Designing a minibinder against a phosphoribosyltransferase domain-containing protein

Our target is a phosphoribosyltransferase domain-containing protein, with this sequence: MFCAFCKSFTLNTFCKICSQILSEPSPIVRELEGFKIYSFYGYSEIKELIHSKHQMHGYFIYKNLAKFVFNKFAKSFSLPEKVYALPIDDRVHHGYSHTAILANALKAKNLKPIFHALHATSKISYSGKDLQFRQNNPRNFKILKKITAPVILVDDIVTTGTTILEARNTLEKAGVKVLFALVLADAKY

We start from this minibinder: MTKEEKLFLLEAILGQMKFFAEEFLEDIQDGPPGIDKKEFTKSFYKFMKKMLDEFEETLKAEN

Here is the predicted structure of the unmutated complex.
Amino acid sequence: MFCAFCKSFTLNTFCKICSQILSEPSPIVRELEGFKIYSFYGYSEIKELIHSKHQMHGYFIYKNLAKFVFNKFAKSFSLPEKVYALPIDDRVHHGYSHTAILANALKAKNLKPIFHALHATSKISYSGKDLQFRQNNPRNFKILKKITAPVILVDDIVTTGTTILEARNTLEKAGVKVLFALVLADAKY
Amino acid sequence: MTKEEKLFLLEAILGQMKFFAEEFLEDIQDGPPGIDKKEFTKSFYKFMKKMLDEFEETLKAEN
């Protein structure tokens, strides 16, 4: 079988060389309305890996990426107080949730995931719509759980950042402090 | 393809199937929240079957 990234022979999802490369990304930072969004990869860098996210092979790819960057971040991070890792959308598709995999890797002292906490209520189709349409037709998030600690938002891909900002604003209006967002990939790059 | 080459390819595919099966068994019990066990198992079955089907196609193409 072949490494999901370089296609070299391996018995694992990623060969040793690609596992090392993918564990040492050059993170991308955006700042939108004073809110920082950290992405581990450029989208073009891992595009083929992301395209698998709704198939069983994609489960194993996301599990490894979460270990390479999300868990590694959690282990390098020392928190004096409890913080929740909150996936913006952890709905299940084809037997698993890719954002739940990412958030679940954010486990360390004073850092743990919280699931089923945020829900987008909008029924609008955003397919084929421009940025102005998306800005005028928000996702309308609903908070489903009492959140008693600051939050790090988790998503797989950031495009305009509009969805992440809306989620942050919804939580802050409810009195929940949102520290920053961690994202697998930035679609601009 | 020689008989030795076919045996090597079979051993490689079986080794990879063993790896994924061990990962599947671990995660169905202790994996991330939100695993739907019925659909996850169905997706895993399709994935393993696809691996075997692709191996069979490779053997036919080399004949």

Nothing here is measured in an experiment: every structure and every effect on binding is a computational prediction.

1. Predicted engagement of the target by the Q16->K, F20->L, F47->Y variant is essentially unchanged. The first two replacements sit in the binder's first helix, the third in its second. Neither this candidate nor the start can be placed reliably on the target, so we have no contacts to compare. The start remains our incumbent.

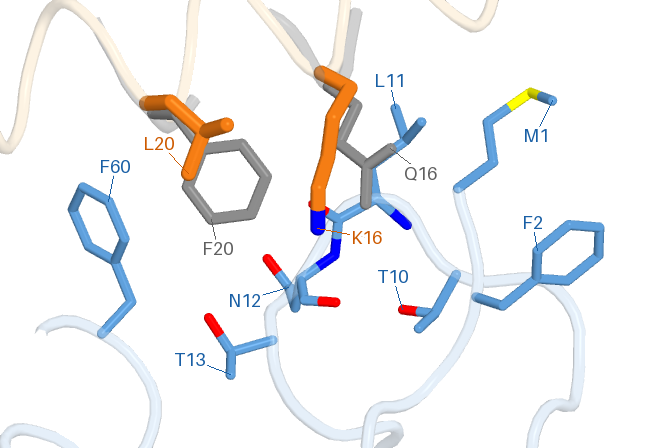
Q16->K and F20->L near target M1, L11 and F60, with old side chains gray, new ones orange and target residues blue. In every panel, a dashed line is a polar contact in that particular model; the text follows the consensus of the predictions, so the two can differ.

2. The next change is P32->A, and the computed verdict is stabilizing for binding. The binder now takes a definite position, although A32, in the loop between the helices, only grazes target Y59. Perhaps removing proline's backbone restriction lets the loop settle. This candidate becomes the incumbent.

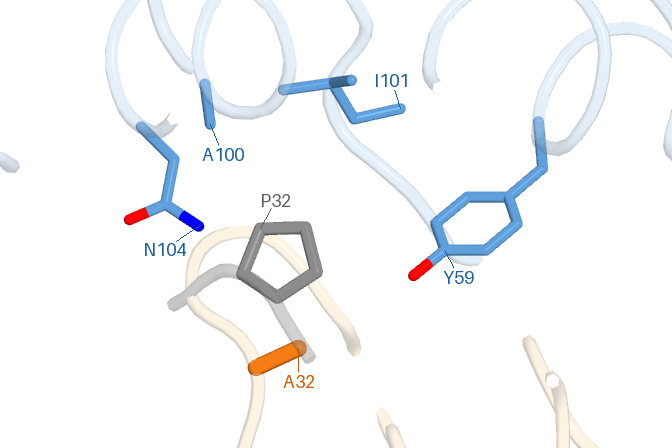
P32->A near target Y59, A100, I101 and N104.

3. When you put F20->W, D27->V and F47->L into the helices, predicted affinity holds. W20 adds target H57 to its contact with target F60, while L47 loses both and keeps only target M56. V27 still rests on target Y59, but gives up aspartate's hydrogen bond to it and the salt bridge to target K63. Binder E26 picks up that bridge, so gains may offset losses. We keep the incumbent.

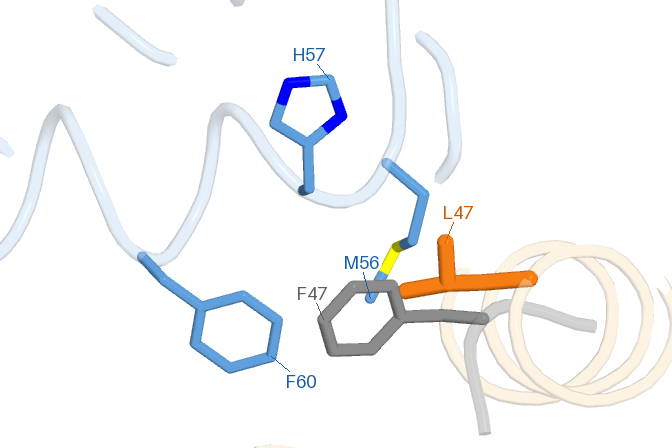
F47->L beside target M56, H57 and F60.

4. The outcome of I35->A for engagement is a predicted loss. In the loop, I35 leans against target Y59; with alanine, the binder's placement becomes uncertain. A methyl group is probably too small to cover that aromatic ring, and I35 stays.

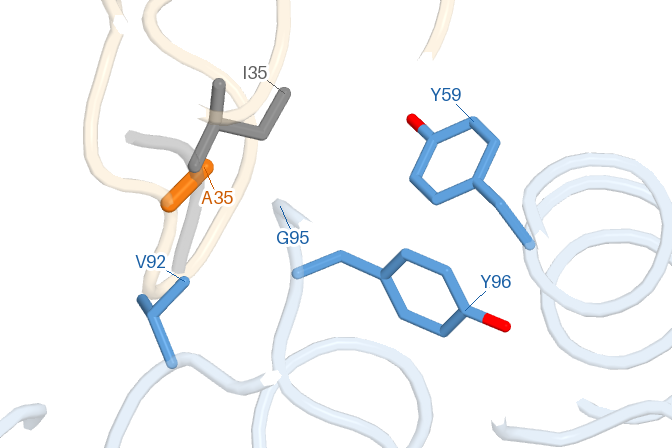
I35->A near target Y59, V92, G95 and Y96.

5. For Q16->K, F19->I and M51->F, the prediction flags a large affinity gain. In the first helix, K16 lies against target M1 and L11 as glutamine does, and I19 packs against target L11, which phenylalanine only brushes. In the second helix, position 51 loses its contact with target M1. A closer nonpolar fit around target L11 may help, but we cannot apportion the credit. All three replacements go forward.

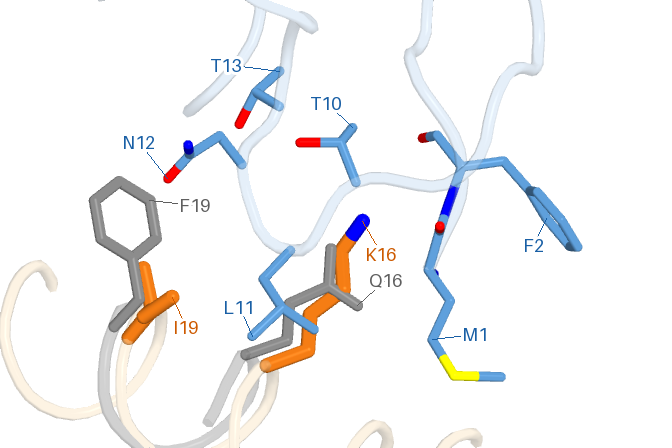
Q16->K and F19->I near target M1, L11, N12 and T13.

6. The A12->I, P33->A, F40->Y variant is predicted to bind far worse, with no dependable placement. In the incumbent, first-helix A12 meets target M1 and F9, loop P33 meets target N104 and F115, and second-helix F40 nestles among target M56, Y59, G95 and Y96. Crowding, lost proline packing or a buried hydroxyl could each be responsible. We take none of these replacements.

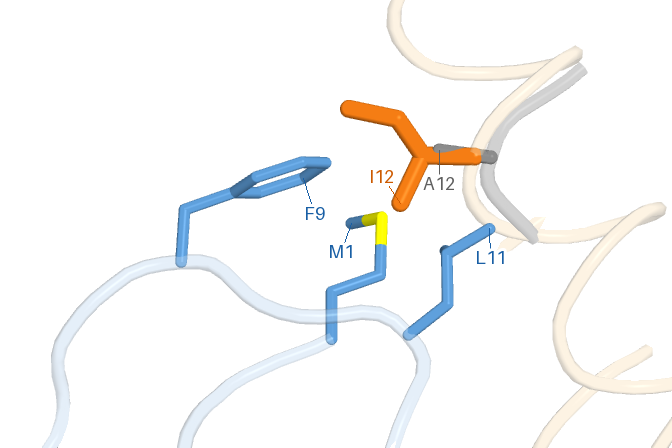
A12->I, laid onto the incumbent's pose, near target M1, F9 and L11.

7. Modelled engagement by the E11->T variant persists about unchanged. Neither side chain at this first-helix position makes lasting contact with the target, which likely explains why the charge is dispensable. The incumbent stands.

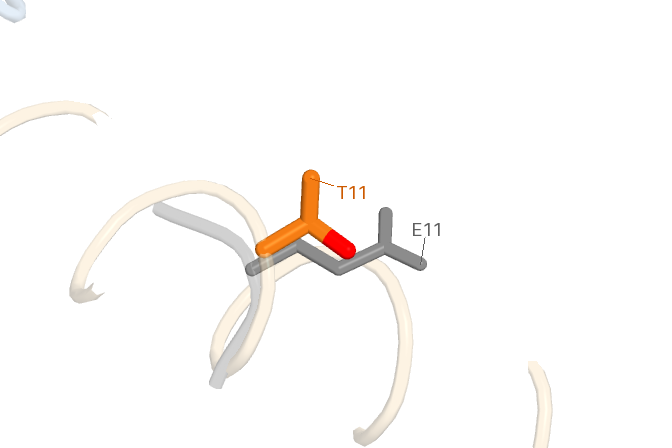
E11->T, with no target residue close enough to draw.

8. With K16->R, E39->I and F40->L, the computed verdict is neutral for binding. R16 keeps its packing and adds a hydrogen bond to the backbone of target F2. In the second helix, I39 lies on target H94 and G95 as glutamate does, and L40 touches the same residues as phenylalanine. Leucine seems an adequate hydrophobic filler in this combination, but the incumbent stays.

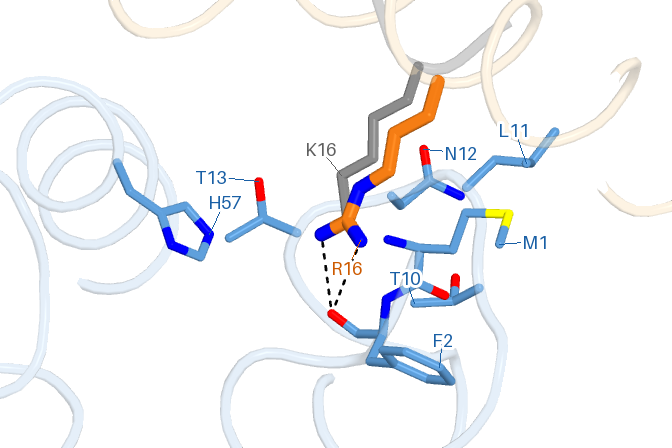
K16->R near target M1, F2 and L11.

9. When you put in F20->L alone, predicted affinity rises. Both side chains reach from the first helix to target F60, so the contacts do not explain the gain; leucine may simply fit that ring more comfortably. Candidate 1 includes this replacement without benefit, a hint that its surroundings matter. L20 joins the incumbent.

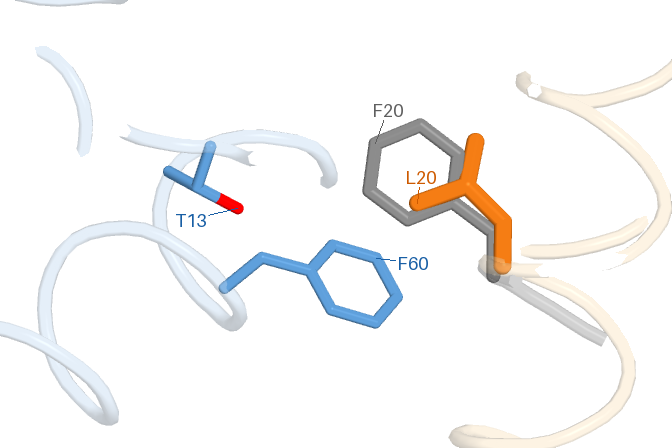
F20->L beside target T13 and F60.

10. The outcome of K16->R, E23->R and F40->L is a large loss in predicted engagement, and the binder has no clear pose. In the incumbent's first helix, E23 rests on target F60 and forms a salt bridge with target K63. Arginine would set like charges together. Since candidate 8 tolerates the other two replacements, this reversal is the main suspect, though it is not isolated. We discard the candidate.

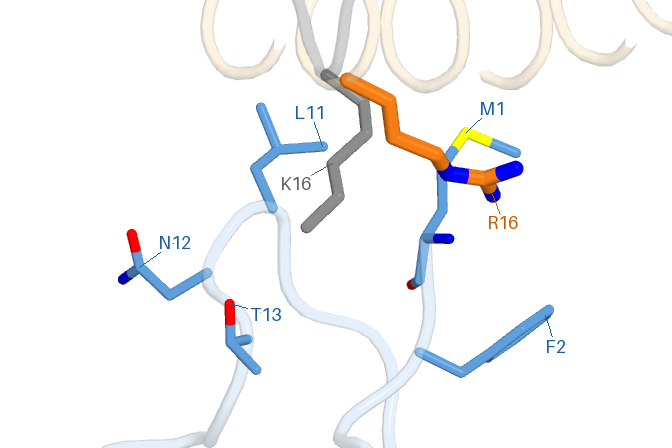
K16->R, laid onto the incumbent's pose, near target M1, F2 and L11.

11. On E57->K, the prediction flags little effect on affinity. This is also a charge reversal, but near the end of the second helix, where neither residue engages the target consistently. We keep E57.

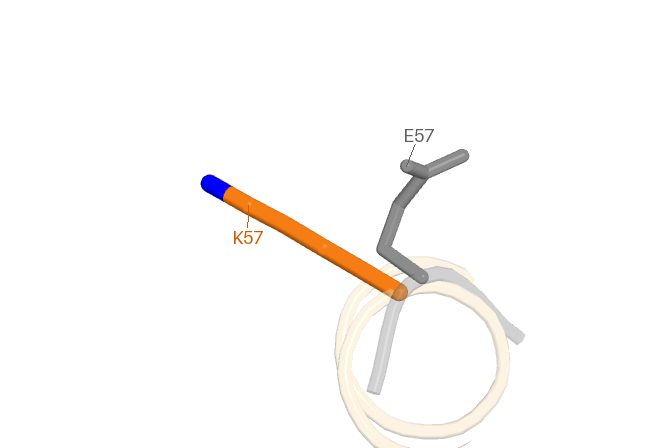
E57->K, with no target residue near enough to show.

12. The I13->A variant is expected to bind the target worse. This first-helix position touches target M1 either way, but alanine offers methionine less nonpolar surface, which may explain the loss. Elsewhere, binder F55 reaches target M1 while binder F47 leaves target F60. I13 stays.

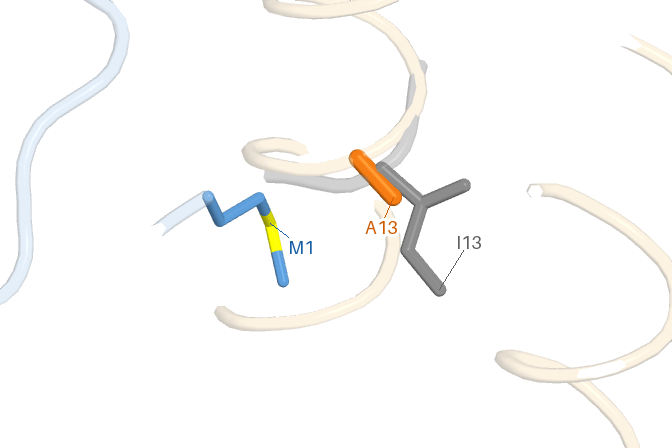
I13->A beside target M1.

13. Predicted engagement by the E23->R, G34->I, S43->F variant wanes sharply. R23 trades the salt bridge with target K63 for a hydrogen bond to target T13. In the loop, I34 keeps the backbone hydrogen bond to target S97 and adds packing against target A100, I101, N104 and F115, while binder P33 loses target N104. In the second helix, F43 touches more of the target but forfeits serine's hydrogen bond to the target H94 backbone. Extra packing apparently cannot repay the polar losses, though no single cause is established. The incumbent remains.

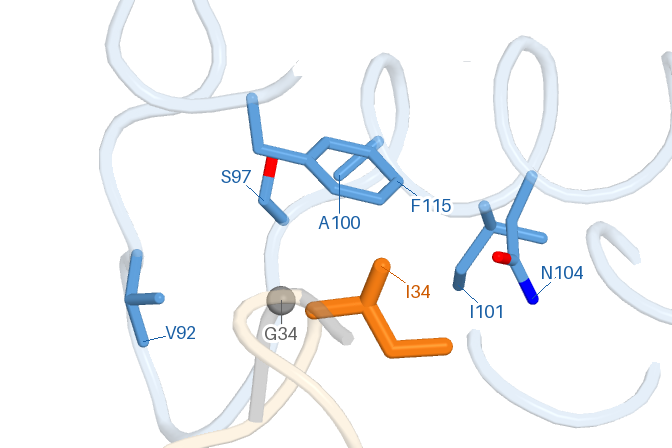
G34->I near target S97, A100, I101, N104 and F115.

14. For A32->F, I35->S and D36->V, all in the loop, the computed verdict is strongly destabilizing for binding, with no trustworthy pose. The incumbent's A32 skims target Y59, I35 presses on it, and D36 touches target V92 while pairing backbone to backbone with target G95. Losing I35 echoes candidate 4, but added bulk at 32 or branching at 36 could also distort the loop. Nothing carries forward.

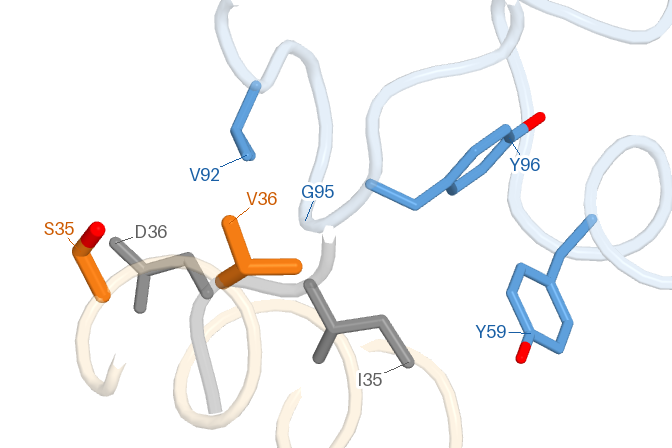
D36->V and I35->S, laid onto the incumbent's pose, near target Y59, V92, G95 and Y96.

15. When you put F44->L into the second helix, predicted affinity falls steeply. Phenylalanine packs against target M56 and F60, whereas leucine hardly reaches them. Being hydrophobic seems insufficient here without the ring's reach, and we retain F44.

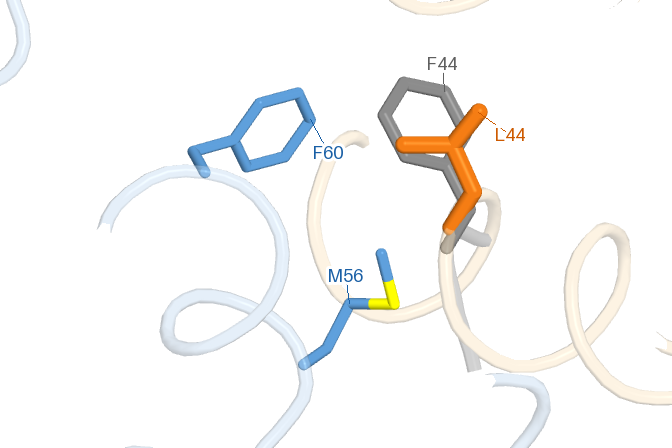
F44->L beside target M56 and F60.

16. The outcome of K16->H for engagement is a modelled loss. Histidine preserves lysine's packing on target M1 and L11 and its hydrogen bond to the target L11 backbone, and even adds one to the target M1 backbone. The contacts leave this result unexplained, although lysine's charge or flexibility may matter. K16 stays.

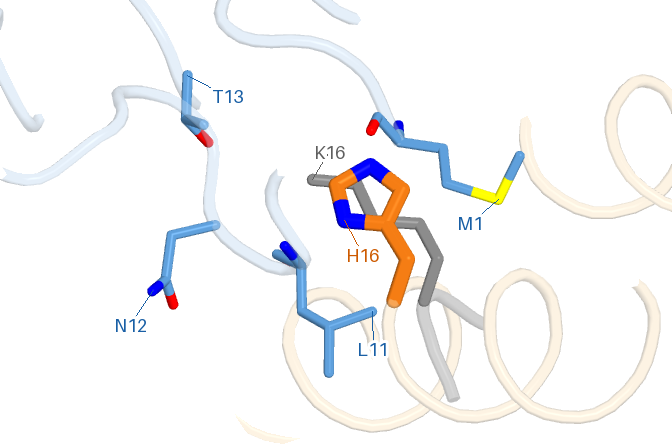
K16->H near target M1, L11, N12 and T13.

17. For F40->N, the prediction flags a large affinity loss, and the binder no longer settles into a reliable position. Small, polar asparagine probably cannot fill the space phenylalanine occupies among target M56, Y59, G95 and Y96, which leucine manages in candidate 8. We keep F40.

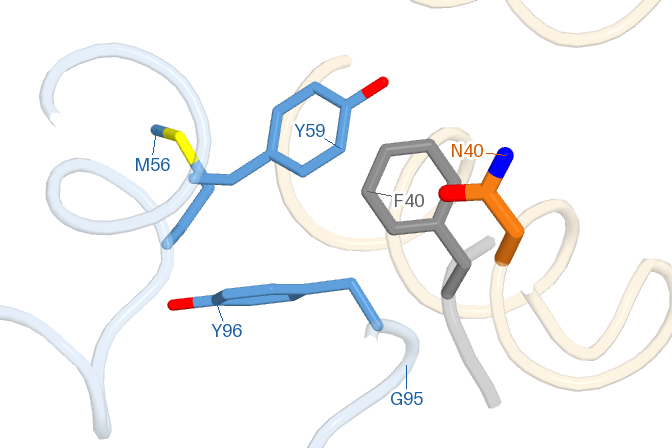
F40->N among target M56, Y59, G95 and Y96.

18. The E22->D, S43->N, F47->Y variant is predicted to bind the target better. Position 22, in the first helix, makes no persistent target contact either way. N43 preserves serine's packing on target M56 and hydrogen bond to the target H94 backbone, and Y47 keeps a ring against target M56, H57 and F60. These unchanged contacts do not reveal which replacement helps. The candidate becomes the incumbent.

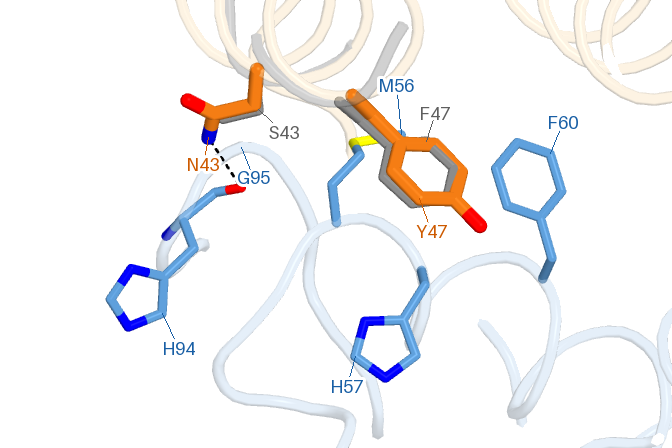
F47->Y and S43->N near target M56, H57, F60 and H94.

That candidate is our best overall, predicted to bind far better than the start, with a confidently modelled interface. It carries Q16->K, F19->I, F20->L, E22->D, P32->A, S43->N, F47->Y and M51->F.

Its sequence is: MTKEEKLFLLEAILGKMKILADEFLEDIQDGAPGIDKKEFTKNFYKYMKKFLDEFEETLKAEN

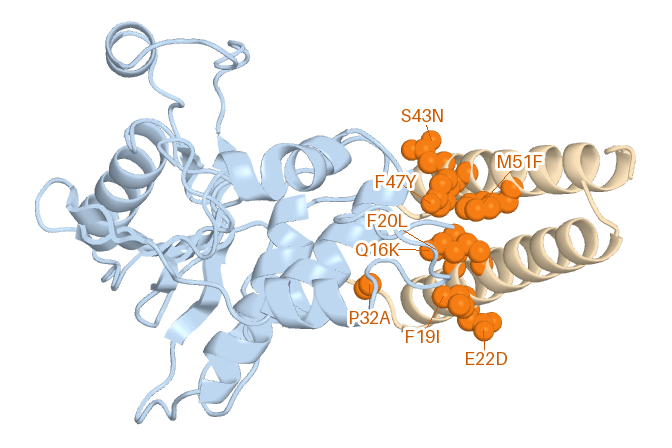
The final complex, with the target pale blue, the binder pale orange and side chains that differ from the start as orange spheres.

So what does this target want? Around target M56, Y59 and F60, the predictions favor hydrophobic cover from the binder: leucine at 20, isoleucine at 35, a large nonpolar residue at 40 and phenylalanine at 44, with tyrosine at the more tolerant 47. Near target M1 and L11, they favor binder I13, together with K16 and I19.

The favored polar contacts come from acidic binder E23 and D27 facing target K63, a hydrogen-bond donor at binder 43 for the target H94 backbone, and a loop with alanine at 32, whose G34 and D36 backbones pair with target S97 and G95. The predictions argue against shrinking binder 13, 35 or 44, a small polar residue at 40 and histidine at 16. Less certainly, since these come only in combinations, they also disfavor positive charge at 23 and extra bulk in the loop.